User: The target is a RanBP2-type domain-containing protein from Streptomyces.

Target sequence, whose residues carry no prefix: MTEQPIDYTTPEARAAAIAQLLAAVETSSDHSALSRIARRAGFLWRCASCREDNYPGRTTCRCGAPQPDRL

Starting antibody Fv, numbered sequentially along the heavy (H:) and light (L:) chains: VH: QVQLQQSGPDVVRPGVSVKISCKGSGYNFAGHYMHWVKQSHAKSLEWIGVISPSLEITKYNQKFKGKAAITVDKSSSTAYLELARLTSEDSAIYYCASGRDIDLMEYWGQGTSVTVSS VL: DIVLTQSPATLSVTPGDSVSLSCRASQTVSDYLHWYQQKSHESPRLLIKYASELVSGIPSRFSGSGSGTDFTLSINSVETEDFGMYFCQQGLYFPHTFGAGTKLELK

All structures and binding outcomes here are computed, and none is measured.

True or false: H:G31A/H:I57V would outperform the starting design.

Reply: True, it is predicted to bind better and becomes the incumbent. In CDR-H1, H:G31 has no steady contact, whereas alanine grazes C50, R51 and E52. In CDR-H2, H:I57 rests on L22 and A23, and valine also reaches A19. H:R100 loses its hydrogen bond to the R51 backbone. Small nonpolar groups may fit these surfaces well, but neither mutation can be credited alone.

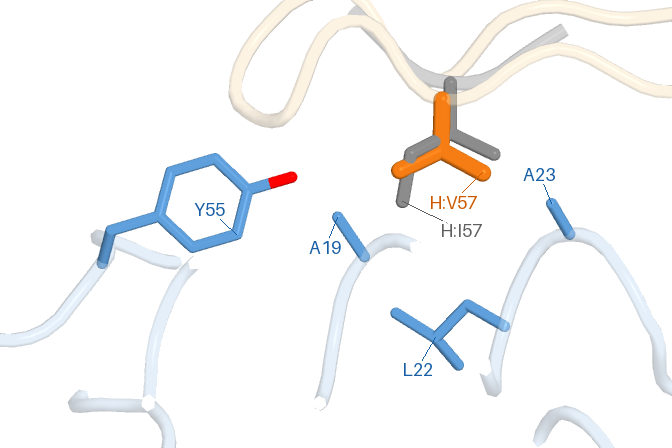
H:I57V beside A19, L22, A23 and Y55, with the old side chain gray, the new one orange and target residues blue. Only one of the repeated predictions is pictured each time, with dashes for its possible hydrogen bonds; the text follows the consensus of the predictions, so the two can differ.

User: What's the binding verdict on H:I102N/H:D103N?

Reply: Unfavorable: predicted binding is far weaker. In CDR-H3, H:I102 packs against S28 and H31, while H:D103 only brushes S28. The variant has no reliable pose. Losing the nonpolar packing could be responsible, as could losing the charge.

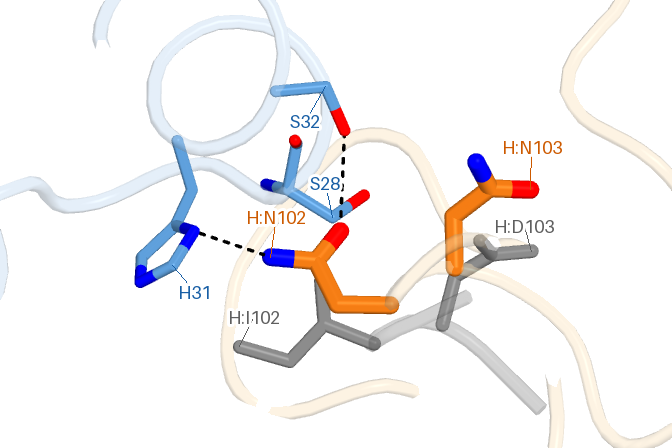
H:I102N/H:D103N near S28, H31 and S32.

User: Does L:F94W gain or lose affinity?

Reply: It loses a great deal of predicted affinity. L:F94, in CDR-L3, lies against E26, T27 and S28 and makes a backbone-to-backbone hydrogen bond with E26. With tryptophan, the complex cannot be modelled confidently, perhaps because the larger ring does not fit.

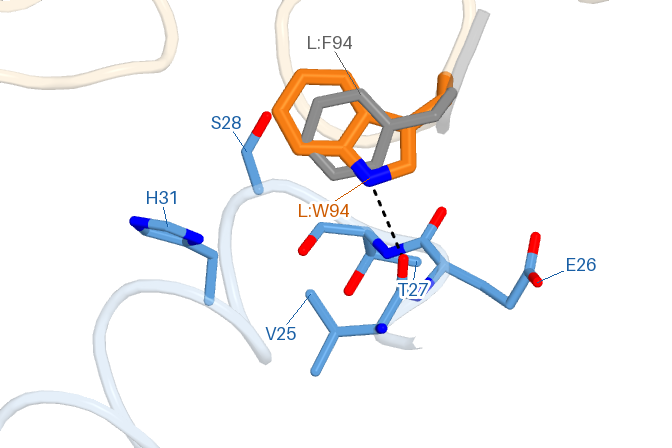
L:F94W with V25, E26, T27, S28 and H31.

User: Classify H:A30K/L:Y93T: enhancing, neutral or detrimental?

Reply: Strongly detrimental in the prediction. H:A30 in CDR-H1 sits against E52, and L:Y93 in CDR-L3 against T27. Lysine might seem a natural partner for E52, but no dependable pose emerges. Either its length or the loss of the tyrosine ring could be the cost.

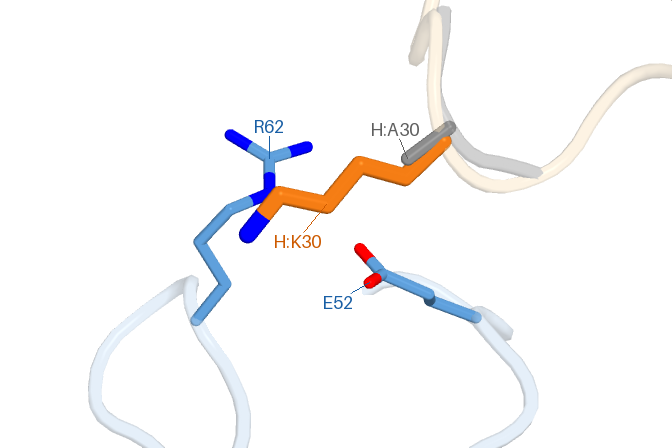
H:A30K near E52 and R62, with the variant laid onto the earlier design's pose.

User: Should L:F94M be considered a gain-of-binding variant?

Reply: No, it is expected to lose binding heavily, and its placement is uncertain. Methionine is nonpolar but flexible, with no flat face to offer E26, T27 and S28. Together with the tryptophan result, this suggests that hydrophobicity alone is not enough here.

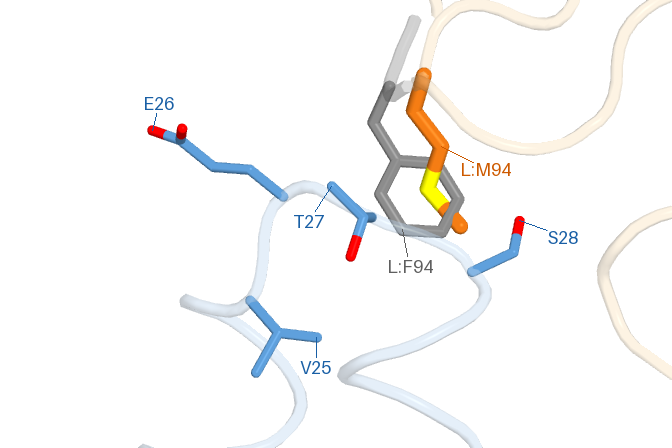
L:F94M alongside V25, E26, T27 and S28.

User: Hypothetically, would H:D101K make binding worse or better?

Reply: Neither, by the prediction, so the incumbent stays. This CDR-H3 position has no steady target contact as aspartate or lysine, which probably explains why reversing its charge matters so little.

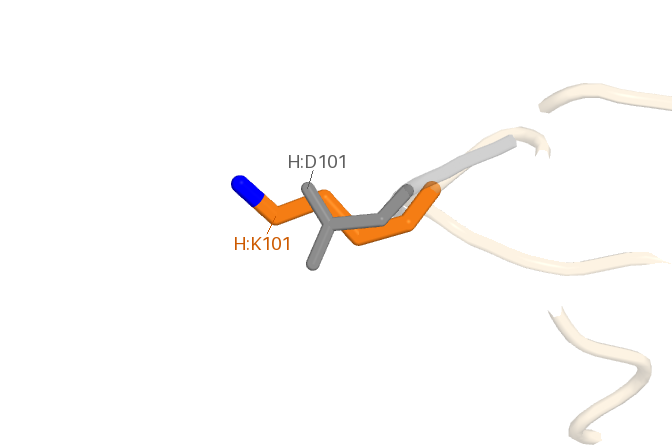
H:D101K, with no target residue close enough to draw.

User: True or false: H:V57I/L:Y93W would outperform the incumbent.

Reply: False, the two are predicted to roughly tie, and the incumbent is kept. Isoleucine retains L22 and A23 but gives up A19. Tryptophan lies on T27 as tyrosine does, and L:L92 now touches T27 too. Both swaps may be tolerated because they conserve side-chain character, or their effects may cancel.

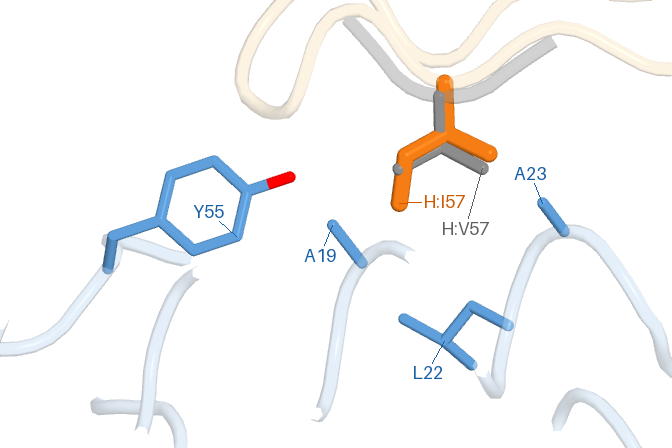
H:V57I with A19, L22, A23 and Y55.

User: What's the verdict on H:A30D/L:G91Y?

Reply: Unfavorable: computed binding is much weaker, with no trustworthy pose. Aspartate puts a negative charge where H:A30 meets the acidic E52. Tyrosine adds bulk in CDR-L3 where the L:G91 backbone hydrogen-bonds to S28. Repulsion and crowding are both plausible, and this variant cannot separate them.

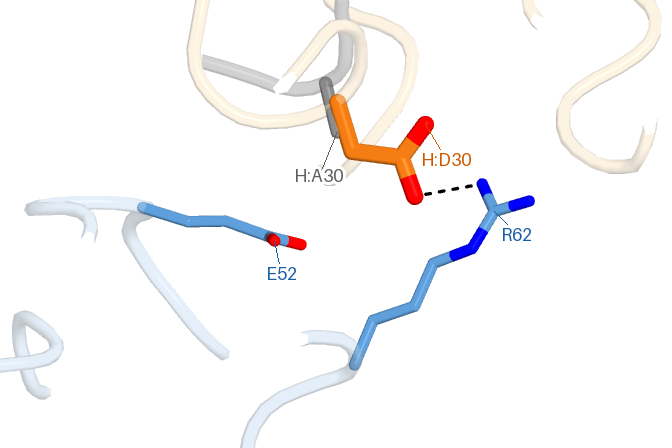
H:A30D near E52 and R62.

User: Tell me whether H:I102Y/H:D103N gains or loses affinity.

Reply: Its predicted affinity falls sharply, and the docking is unresolved. Like asparagine, tyrosine may be a poor substitute for the compact isoleucine against S28 and H31. However, both variants also carry H:D103N, so losing that aspartate could explain both results despite its marginal contact with S28.

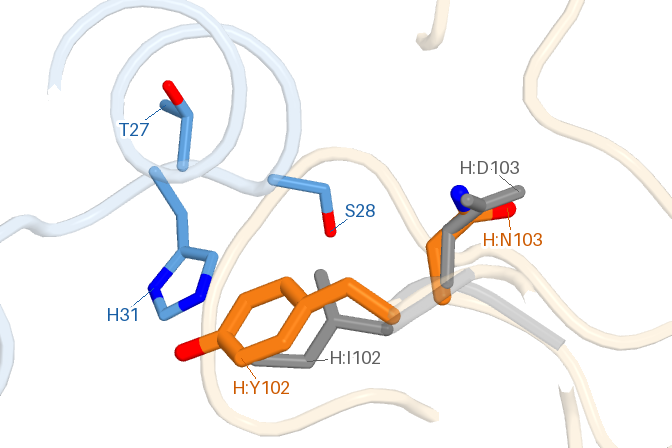
H:I102Y/H:D103N near T27, S28 and H31, with the variant superimposed on the earlier design's pose.

User: Is L:F94Y enhancing, neutral or detrimental?

Reply: Detrimental, by a large predicted margin. Tyrosine adds only a hydroxyl, yet the model no longer settles on a pose. Given the tryptophan and methionine results, the site along E26, T27 and S28 seems to need both the shape and the nonpolar character of phenylalanine.

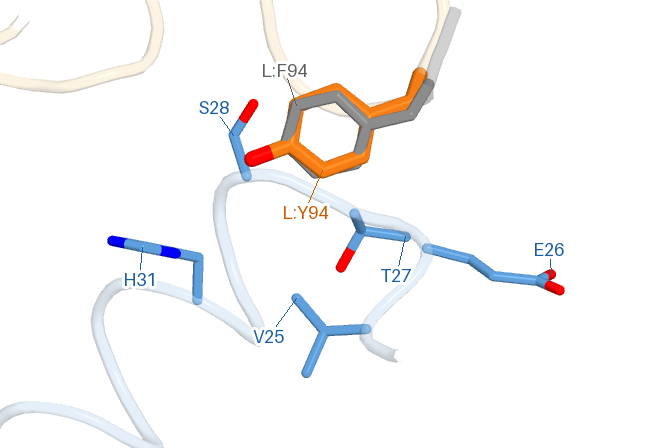
L:F94Y with V25, E26, T27, S28 and H31.

User: Does L:L92F count as a gain-of-binding variant?

Reply: No, it is predicted to lose binding. This CDR-L3 residue keeps its backbone-to-backbone hydrogen bond with S28, the new ring packs against T27, and H:K74 gains contact with R62. These contacts do not explain the loss, but they show that touching more of the target need not help.

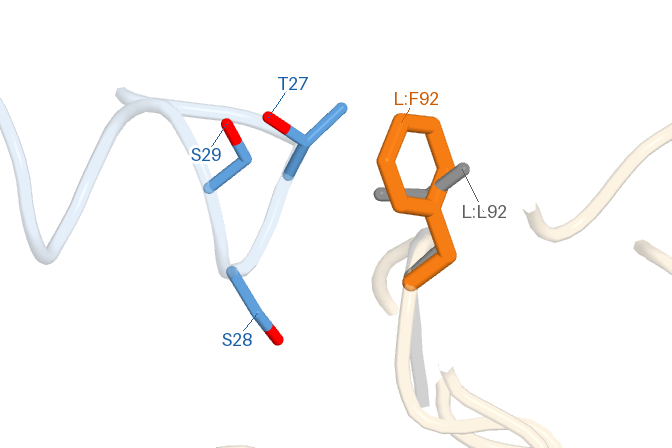
L:L92F beside T27, S28 and S29.

User: Would H:N28M/L:Y32L make this binder worse or better?

Reply: Far worse, as modelled. In CDR-H1, methionine trades the H:N28 hydrogen bond to the C50 backbone for packing on C50. In CDR-L1, L:Y32 rests on S28, whereas leucine only skims S28 and S29. H:K59 also loses its hydrogen bond to the L22 backbone and its packing against V25, while H:K74 approaches the like-charged R62. The interface seems to loosen broadly, though neither mutation is isolated.

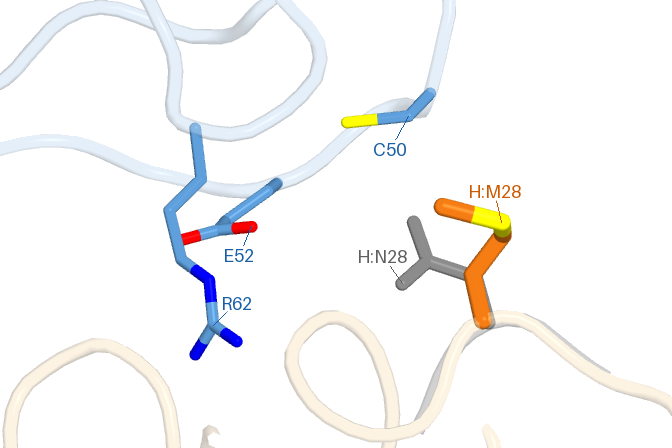
H:N28M with C50, E52 and R62.

User: True or false: H:A30E/H:S54N would beat the incumbent.

Reply: False, it is predicted to fall far short, with no convincing pose. H:A30 and the CDR-H2 residue H:S54 both touch E52, and the serine hydrogen-bonds to the D53 backbone. Larger side chains may crowd this spot, and glutamate could repel E52. Lysine, aspartate and glutamate at H:30 all accompany large losses, but always with a second mutation.

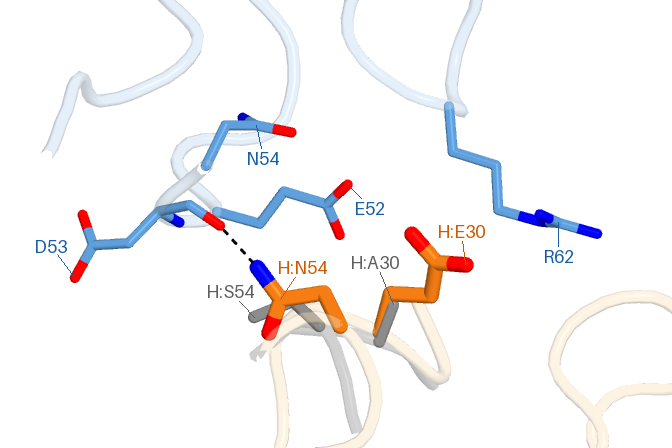
H:A30E/H:S54N near E52, D53, N54 and R62.

User: What's the binding verdict on H:P53V?

Reply: Favorable: predicted binding is stronger, and this becomes the incumbent. Neither proline nor valine makes steady target contact from this CDR-H2 position. However, H:S54 now packs against D53, and the framework residue H:K74 forms a salt bridge with E52. H:K74 also nears the positive R62, and H:L55 loses contact with N54. Removing the proline's backbone constraint may let the loop and its neighbors settle more favorably.

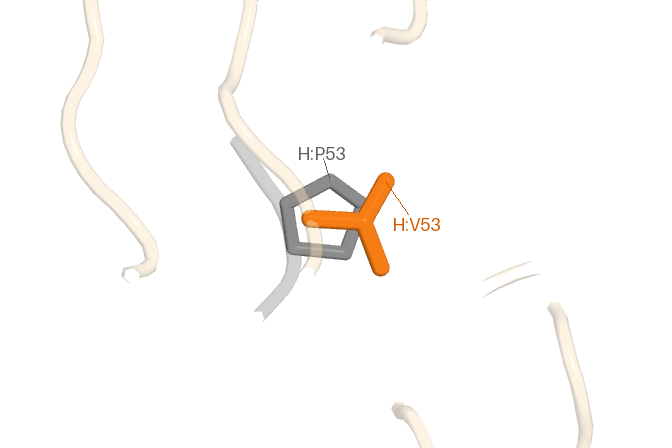
H:P53V, with no target residue near enough to show.

User: Does H:N28S gain or lose affinity?

Reply: Neither; predicted affinity is about the same, and the incumbent stands. Asparagine packs on C50 and hydrogen-bonds to its backbone, while serine hardly reaches it. H:K74 is also no longer close to R62. The hydrogen bond may be dispensable, or reduced repulsion may offset its loss.

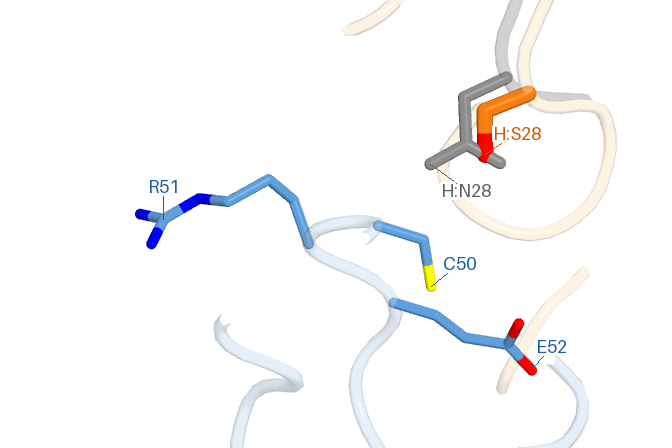
H:N28S beside C50, R51 and E52.

User: How would you classify H:Y33W/H:L55F?

Reply: Severely detrimental in the prediction, with no credible pose. H:Y33 in CDR-H1 packs on the target's H31 and hydrogen-bonds to it, using a hydroxyl that tryptophan lacks. H:L55 in CDR-H2 nestles against L44, D53 and Y55, with a backbone hydrogen bond to Y55. Either larger side chain could disrupt a close fit.

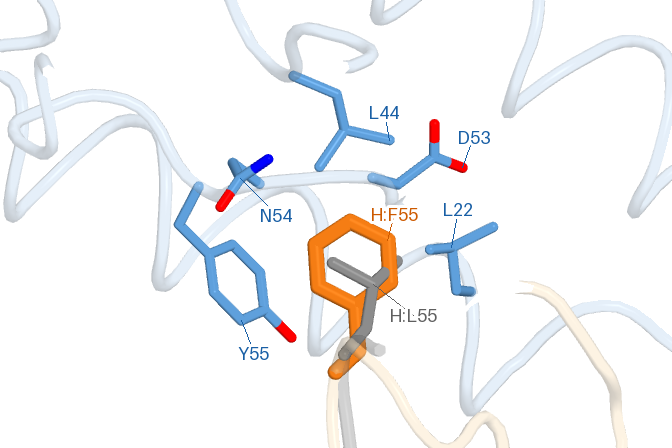
H:L55F among L22, L44, D53, N54 and Y55, with the variant overlaid on the earlier design's pose.

User: Which design is best overall?

Reply: The one carrying H:G31A/H:P53V/H:I57V. It is predicted to bind far better than the start, with moderate confidence in its interface.

Final sequence: VH: QVQLQQSGPDVVRPGVSVKISCKGSGYNFAAHYMHWVKQSHAKSLEWIGVISVSLEVTKYNQKFKGKAAITVDKSSSTAYLELARLTSEDSAIYYCASGRDIDLMEYWGQGTSVTVSS VL: DIVLTQSPATLSVTPGDSVSLSCRASQTVSDYLHWYQQKSHESPRLLIKYASELVSGIPSRFSGSGSGTDFTLSINSVETEDFGMYFCQQGLYFPHTFGAGTKLELK

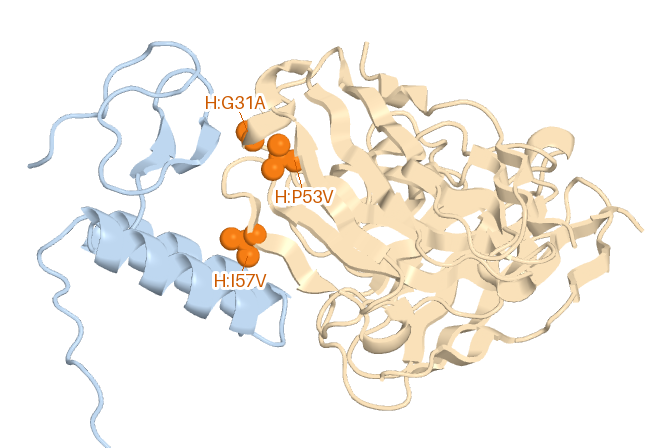
The whole final complex, target pale blue and binder pale orange, with side chains that differ from the start as orange spheres.

User: What does this target want from a binder?

Reply: Along E26 to S28, the predictions favor phenylalanine at L:94, the clearest side-chain preference, and backbone hydrogen bonds from L:G91, L:L92 and L:F94. They also support keeping an aromatic at L:93, L:Y32 against S28, and H:Y33 and H:I102 against the target's H31, though that evidence comes from paired mutations.

The best model places aliphatic side chains on the nonpolar patches: H:V57 on A19, L22 and A23, and H:L55 on L44 and Y55. H:K59 hydrogen-bonds to the backbone of A23 and V25. Around R51 to D53, the predictions favor small residues at H:30, H:31 and H:54, valine over proline at H:53, and H:K74 paired with E52.

H:101 tolerates lysine and H:28 serine, without predicted gain. The predictions argue against replacing L:F94 or putting phenylalanine at L:92 and, less certainly, against charge at H:30, bulk at L:91 or H:55, and losing H:D103.